Mutating a minibinder against flavodoxin B

The binder covered a largely acidic surface of flavodoxin B from Azotobacter chroococcum mcd 1, where loops rich in glutamate and aspartate lie beside helices bearing a few nonpolar side chains. All structures and binding outcomes here came from prediction, not measurement.

Target sequence: AKIGLFFGSNTGKTRKVAKSIKKRFDDETMSDAVNVNRVSAEDFAQYQFLILGTPTLGEGELPGLSSDCENESWEEFLPKIEGLDFSGKTVALFGLGDQVGYPENFLDAMGELHSFFTERGAKVVGAWSTDGYEFEGSTAVVDGKFVGLALDLDNQSGKTDERVAAWLAQIAPEFGLSL

Starting minibinder, 94 residues: QLPLKDQENLSQEELRAVFVPVLRRVLAEAERESGRKGDFTTVEKALIVIEAAREFLEQLGPKNRKKFRKAMKEIRMAYWKGKLSSDPLDDFFN

A model of the two together, with the target as the first chain:
């Protein structure tokens, strides 16, 4: 597959979104949705195009063992790929957050991924408008836009499908996707 | 005198002071189990810090858990941006 689709998870909501993204595209163009705790650094590094998803836990935490997940996730995976060069790679991010419950840290895990990959040379695409969201702070906001797709399955679940569809249409030209 | 989980409003300096012994113990345990002394890879060191943080958070009350998580997030963000040493242990011991 040309596009690697990876996610970190806690309660299964991020996995569900990742699977819905996979369903919208030809099987051979995009990989299955794979949890980051089931991929090696070497296999992850072979993709030139990446779609990456993460929830934000609590007060802006990456999913992982220290944020009370049962299994390893982005917290443990990022050190494993820290030394890799992502120059020439294109990355699109999606994040799940709770803008009502954690308004000061909305989507901060996605912001952390953005910082990680941009520092290592990746071209991060798929910036998303903050219109229609109400929150107080987010590290995922750069130059007035979210660095990736913003989803809130806790407070705005009815908007998830239309947001995913619109976002995929937005990134499709760069990712070579046929909608 | 109070158990750590019943203490409130520790400063970040105080939280660091009580975290370092936990990290040192977890590191020492990893050294004993592997037969190695101080020659862990960067990945292994990062995982040791995560294990120690997980253990330490179990000992904290809600307000200090929040403060510690915020401090660790700030360290991680600086680390990703290349503003700290590439050795995950340096910020805690040096």
């Amino acid at each position: 597959a040309k596009i690697g689709l990876f996610f970190g998870s806690n309660t299964g909501k991020t996995r569900k979104v990742a699977k819905s993204i996979k369903k919208r595209f030809d099987d051979e163009t995009m990989s299955d949705a794979v949890n980051v705790n089931r991929v090696s650094a070497e296999d992850f590094a072979q993709y030139q195009f990446l779609i990456l998803g993460t929830p934000t836990l609590g007060e802006g935490e990456l999913p992982g063992l220290s944020s009370d997940c049962e299994n390893e996730s982005w917290e443990e995976f990022l050190p494993k790929i820290e030394g890799l060069d992502f120059s020439g790679k294109t990355v699109a991010l999606f994040g799940l957050g709770d803008q009502v419950g954690y308004p000061e840290n909305f989507l901060d895990a996605m912001g952390e991924l953005h910082s990680f990959f941009t520092e290592r040379g990746a071209k991060v695409v798929g910036a998303w408008s903050t219109d229609g969201y109400e929150f107080e702070g987010s590290t995922a906001v750069v130059d007035g836009k979210f660095v990736g797709l913003a989803l809130d399955l806790d407070n705005q679940s009815g908007k998830t499908d239309e947001r995913v569809a619109a976002w995929l249409a937005q990134i499709a030209p760069e990712f070579g996707l046929s909608l | 005198q109070l158990p750590l989980k019943d203490q409130e409003n520790l400063s970040q300096e105080e939280l660091r002071a009580v975290f370092v012994p936990v990290l040192r113990r977890v590191l020492a345990e990893a050294e004993r189990e592997s037969g190695r002394k101080g020659d862990f890879t960067t990945v292994e060191k990062a995982l040791i810090v995560i294990e120690a943080a997980r253990e330490f958070l179990e000992q904290l009350g809600p307000k200090n858990r929040k403060k510690f998580r915020k401090a660790m997030k700030e360290i991680r963000m600086a680390y990703w941006k290349g503003k700290l040493s590439s050795d995950p242990l340096d910020d805690f011991f040096n």

In the starting model, binder helix 2 ran from target Pro79 and Lys80 to the target loop at Leu65 and Ser66. Helix 3 faced the acidic side chains from target Glu59 across to Glu112.

Candidate 1 was Lys37Glu/Val43Pro/Tyr79Arg. Carrying these, the binder was greatly impaired in predicted binding relative to the start. In helix 2, Pro43 lost the contacts valine had made with target Pro79 and Lys80, and neighbouring contacts shifted. In helix 3, Arg79 replaced tyrosine's hydrogen bond and packing against target Glu82 with a salt bridge. Loop position 37 had no lasting contact either way. No single mutation could be blamed, and the starting design stayed.

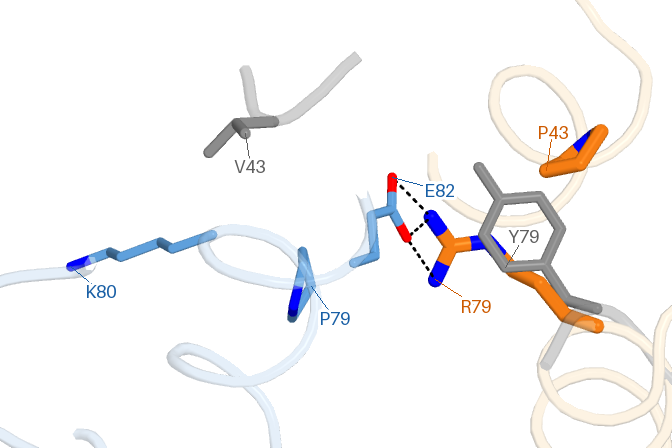
Tyr79Arg and Val43Pro near target Pro79, Lys80 and Glu82, with old side chains gray, new ones orange and target residues blue. Each close-up shows one of several predicted models, with close polar atoms joined by dashes; a bond that most other predictions lack is treated as absent in the text.

As for candidate 2, Arg65Leu/Trp80His/Gly82Gln, the binder ended up with far worse predicted binding and could not be placed reliably. Trp80, in helix 3, had rested against target Leu78, Pro79, Glu82, Glu112 and Phe116, hydrogen bonding to Glu112 and, through its backbone, to Arg120. Binder Arg65 and Gly82 had made little or no contact, so losing the large indole ring was the likeliest cause.

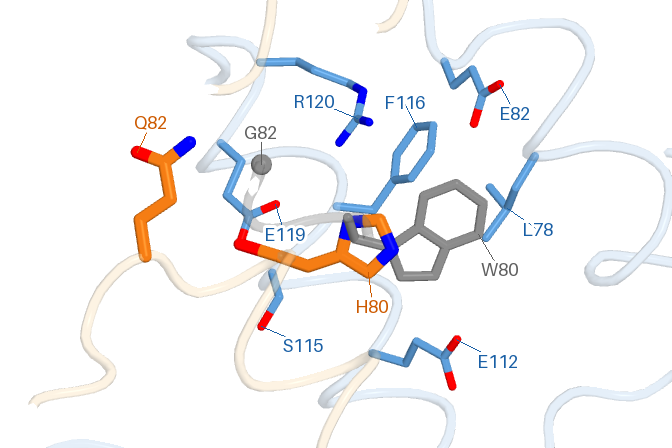
Trp80His and Gly82Gln with target Leu78, Glu112, Phe116 and Glu119.

Computed affinity after Leu57Ser/Lys66Asn/Arg76His, candidate 3, stood far below that of the start, with no dependable bound arrangement. Leu57 of helix 2 had lain against target Ser66. In helix 3, Lys66 had formed a salt bridge to target Glu59, and Arg76 to Glu61 and Glu112. Removing two positive charges opposite these acids probably hurt.

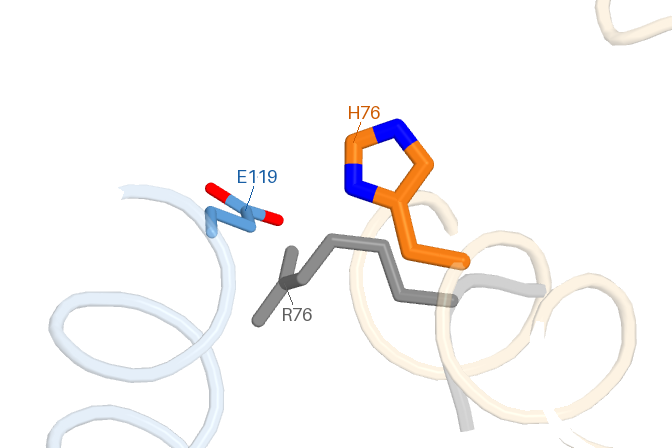
Arg76His with target Glu119, the old binder laid onto the new pose.

Candidate 4 was Leu57Thr alone. Next to the starting design, this variant was predicted to bind better, and it became the best design so far. The shorter threonine only grazed target Ser66, where leucine had packed, so the contacts did not explain the gain.

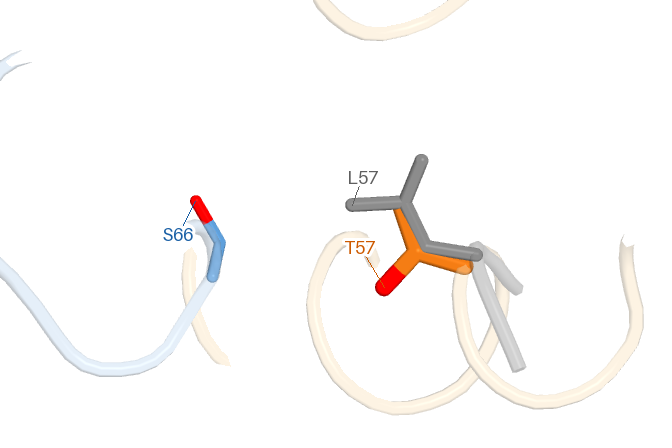
Leu57Thr beside target Ser66.

With Trp80Lys, candidate 5, modelled binding weakened sharply and the binder's placement became uncertain. This mutation isolated the tryptophan. Although a positive charge might seem suited to the nearby glutamates, a flexible lysine apparently could not replace a broad ring against target Leu78 and Phe116.

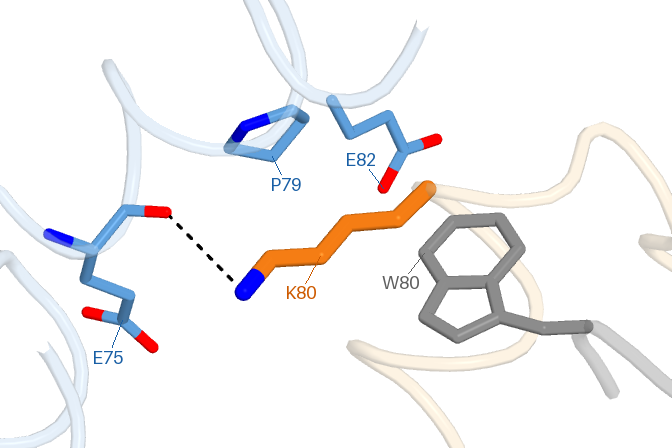
Trp80Lys with target Glu75, Pro79 and Glu82, the old binder laid onto the new pose.

Carrying Thr42Met/Lys70Asp/Lys73Asn, candidate 6 was severely impaired in predicted binding against the best design so far, and no trustworthy complex emerged. Lys73 of helix 3 had paired with target Asp108 and hydrogen bonded to the backbone of Glu59. Binder Thr42 and Lys70 had only brushed target Glu82 and Glu61, respectively. Losing two lysines while adding an acid plausibly reduced attraction to this negative surface.

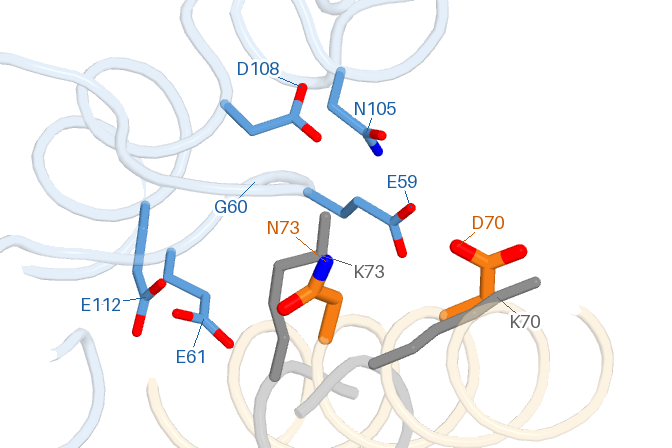
Lys73Asn and Lys70Asp with target Glu59, Glu61 and Asp108.

As for candidate 7, Val18Ala/Val43Pro/Tyr79Arg, the binder ended up binding slightly better in the prediction, and all three mutations were carried forward with Thr57. Pro43 kept valine's contacts with target Pro79 and Lys80, while Arg79 lay against target Glu82 and formed a salt bridge to it. Binder Lys73 moved its hydrogen bond to the backbone of target Gly60. Position 18, in helix 1, stayed off the interface. Pro43 and Arg79 had also appeared in candidate 1, which suggested that the differing residues at 18, 37 or 57 mattered.

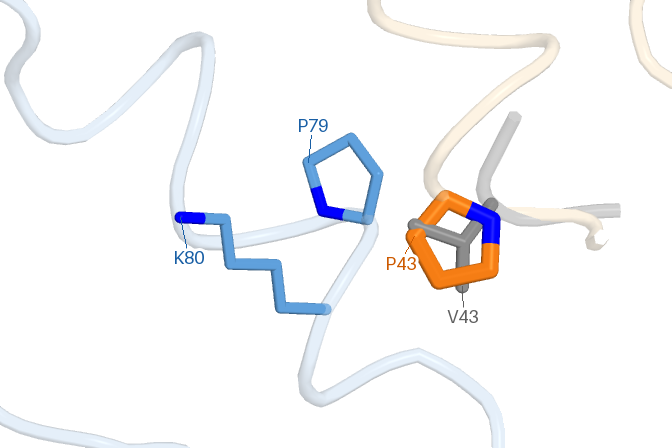
Val43Pro beside target Pro79 and Lys80.

Predicted affinity after Pro43Leu/Lys73Ala/Met77Gln, candidate 8, stood below that of the best design so far. Leu43 preserved proline's contacts, and Gln77 in helix 3 traded packing against target Glu112 for a hydrogen bond to Ser115. Ala73 no longer reached target Gly60 or Asp108, and binder Arg76 lost its bridge to target Glu61. The missing charge pairs were a likely cause.

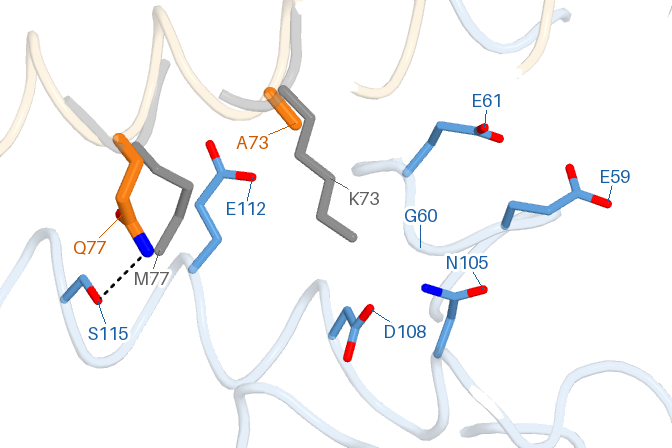
Lys73Ala and Met77Gln with target Gly60, Asp108, Glu112 and Ser115.

Next to the best design so far, candidate 9, Lys66Asp/Trp80Val/Gly82Ile, was expected to bind worse. Asp66 put a negative charge beside target Glu59 in place of a salt bridge. Val80 kept the backbone hydrogen bond to target Arg120 but exchanged the ring's contacts for ones with Ser115 and Glu119. Ile82, in a binder loop, added contacts with target Glu119 and Arg120, apparently too little to compensate.

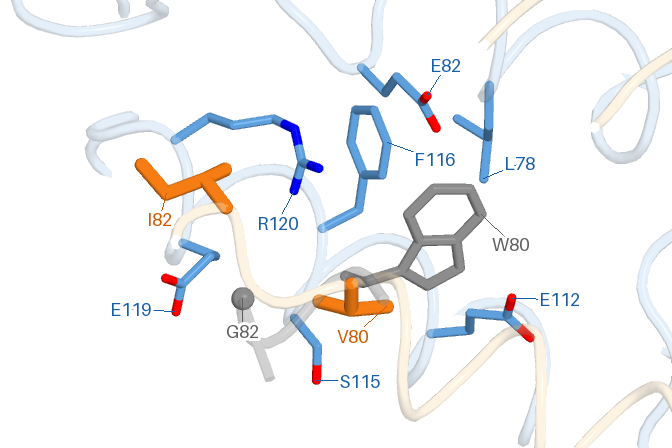
Trp80Val and Gly82Ile with target Ser115, Phe116, Glu119 and Arg120.

With Gln12Arg/Val20Ala/Thr57Leu, candidate 10, predicted binding improved, and this became the best design so far. Leu57 again lay against target Ser66, while positions 12 and 20 in helix 1 remained outside the interface. Binder Arg76 gained contact with target Leu62 but lost its bridge to Glu61, and binder Lys81 reached target Glu119. Since threonine had earlier outperformed leucine, the helix 1 mutations may have helped indirectly, though neither was tested alone.

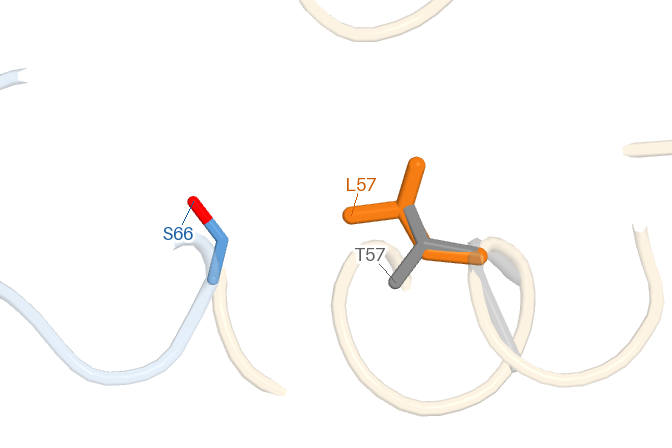
Thr57Leu beside target Ser66.

Carrying Pro43Asn/Ile50His/Trp80Phe, candidate 11 was heavily impaired in computed binding, and its position on the target was unresolved. In helix 2, Pro43 had touched target Lys80, and Ile50 had rested on Glu75 and Glu76. Making both polar while shrinking the ring at binder position 80 may have loosened both helices at once.

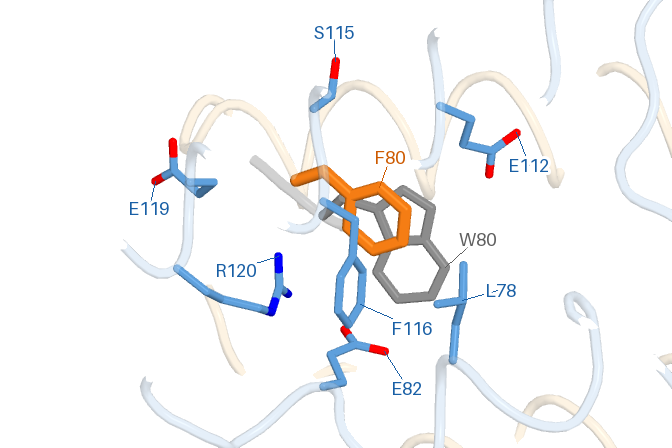
Trp80Phe with target Leu78, Glu82, Glu112 and Phe116.

As for candidate 12, Arg54Trp/Arg69Lys/Lys81Asn, modelled binding ended up far worse. Trp54 in helix 2 still touched target Leu65. Lys69 in helix 3 formed salt bridges to target Glu61 and Asp68 but lacked arginine's hydrogen bond to the Ser66 backbone, and Asn81 only skimmed target Ser115 and Glu119. Binder Glu58 came close to the like-charged target Asp68, and Trp80 lost its hold on target Pro79 and Arg120. Reduced positive charge and lost hydrogen bonds could both have contributed.

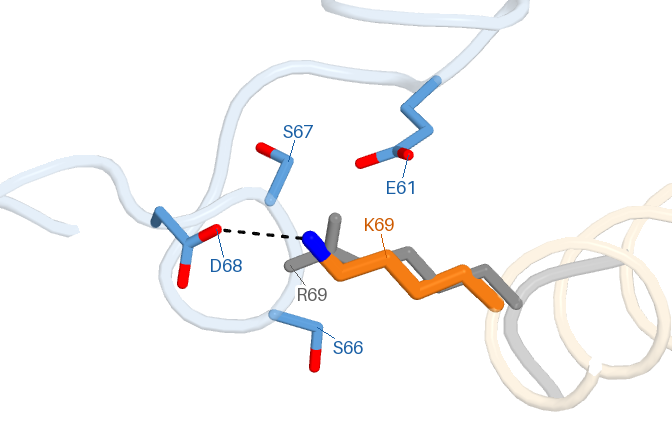
Arg69Lys with target Glu61, Ser66, Ser67 and Asp68.

Expected affinity after Pro43Tyr/Leu57Asn/Trp80Phe, candidate 13, stood below that of the best design so far. Tyr43 contacted target Pro79 as well as Lys80, and Asn57 swapped packing against target Ser66 for a hydrogen bond to its backbone. Phe80 retained target Leu78, Glu82 and Phe116 but lost Pro79 and Glu112. Phenylalanine lacks the indole NH that can hydrogen bond to glutamate, which may explain part of the decline.

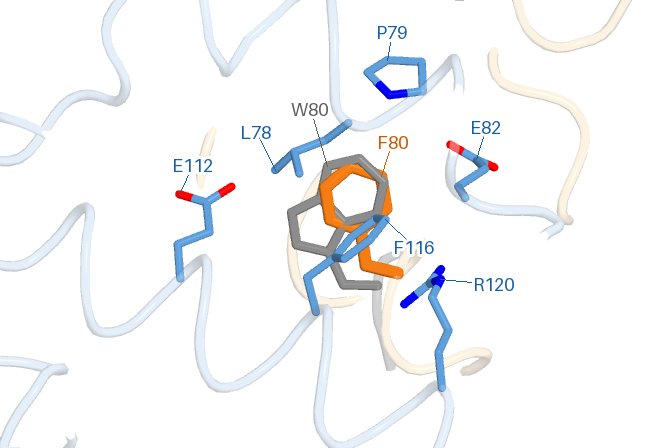
Trp80Phe with target Leu78, Pro79, Glu112 and Phe116.

With Arg69Ser/Met77Arg/Arg79Lys, candidate 14, predicted binding weakened greatly. Ser69 still touched target Glu61 but lost the bonds to Ser66 and Asp68. Arg77 gave up methionine's contact with target Glu112, and Lys79 no longer engaged target Glu82. Net charge was unchanged, suggesting that the placement and shape of charged side chains mattered too.

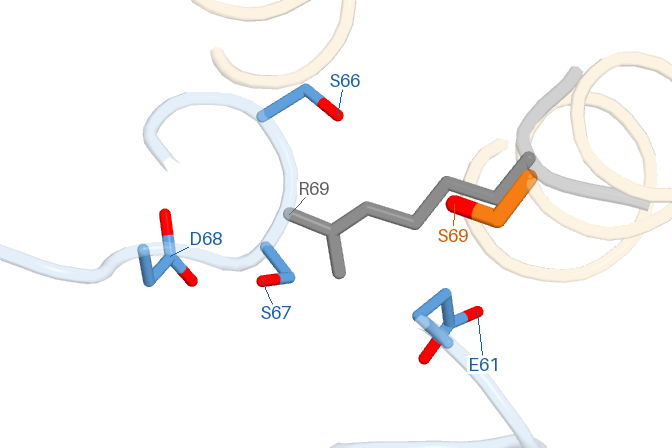
Arg69Ser with target Glu61, Ser66, Ser67 and Asp68.

The best design overall was candidate 10, which differed from the start by Gln12Arg/Val18Ala/Val20Ala/Val43Pro/Tyr79Arg. It was predicted to bind far better than the start, with a confidently modelled interface.

Final sequence: QLPLKDQENLSREELRAAFAPVLRRVLAEAERESGRKGDFTTPEKALIVIEAAREFLEQLGPKNRKKFRKAMKEIRMARWKGKLSSDPLDDFFN

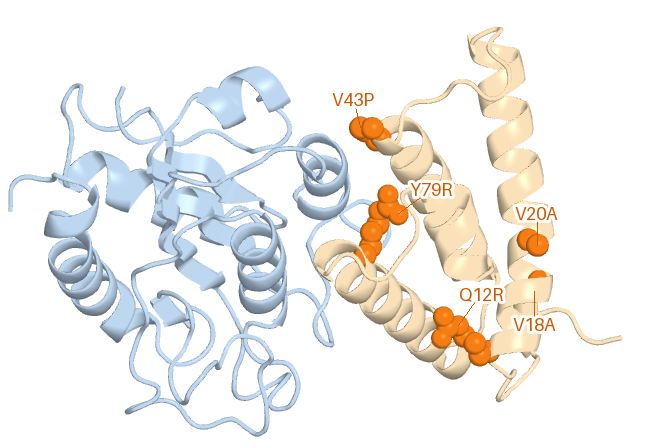
The whole final complex, with the target pale blue, the binder pale orange and side chains that differ from the start as orange spheres.

The predictions favored tryptophan at binder position 80, covering target Leu78 and Phe116 and hydrogen bonding to Glu112. Every candidate that replaced it fared worse, though only lysine was tested alone. They also favored long basic side chains along helix 3, with binder Lys66, Arg69, Lys73, Arg76 and Arg79 paired respectively with target Glu59, Asp68, Asp108, Glu112 and Glu82, although that evidence came from combined mutations. Nonpolar packing came from binder Pro43, Ala46, Leu47, Ile50 and Met77, and position 57 accommodated leucine or threonine. The predictions argued against shrinking the tryptophan, shortening or neutralizing those basic residues, and placing acids opposite the target's acidic loop.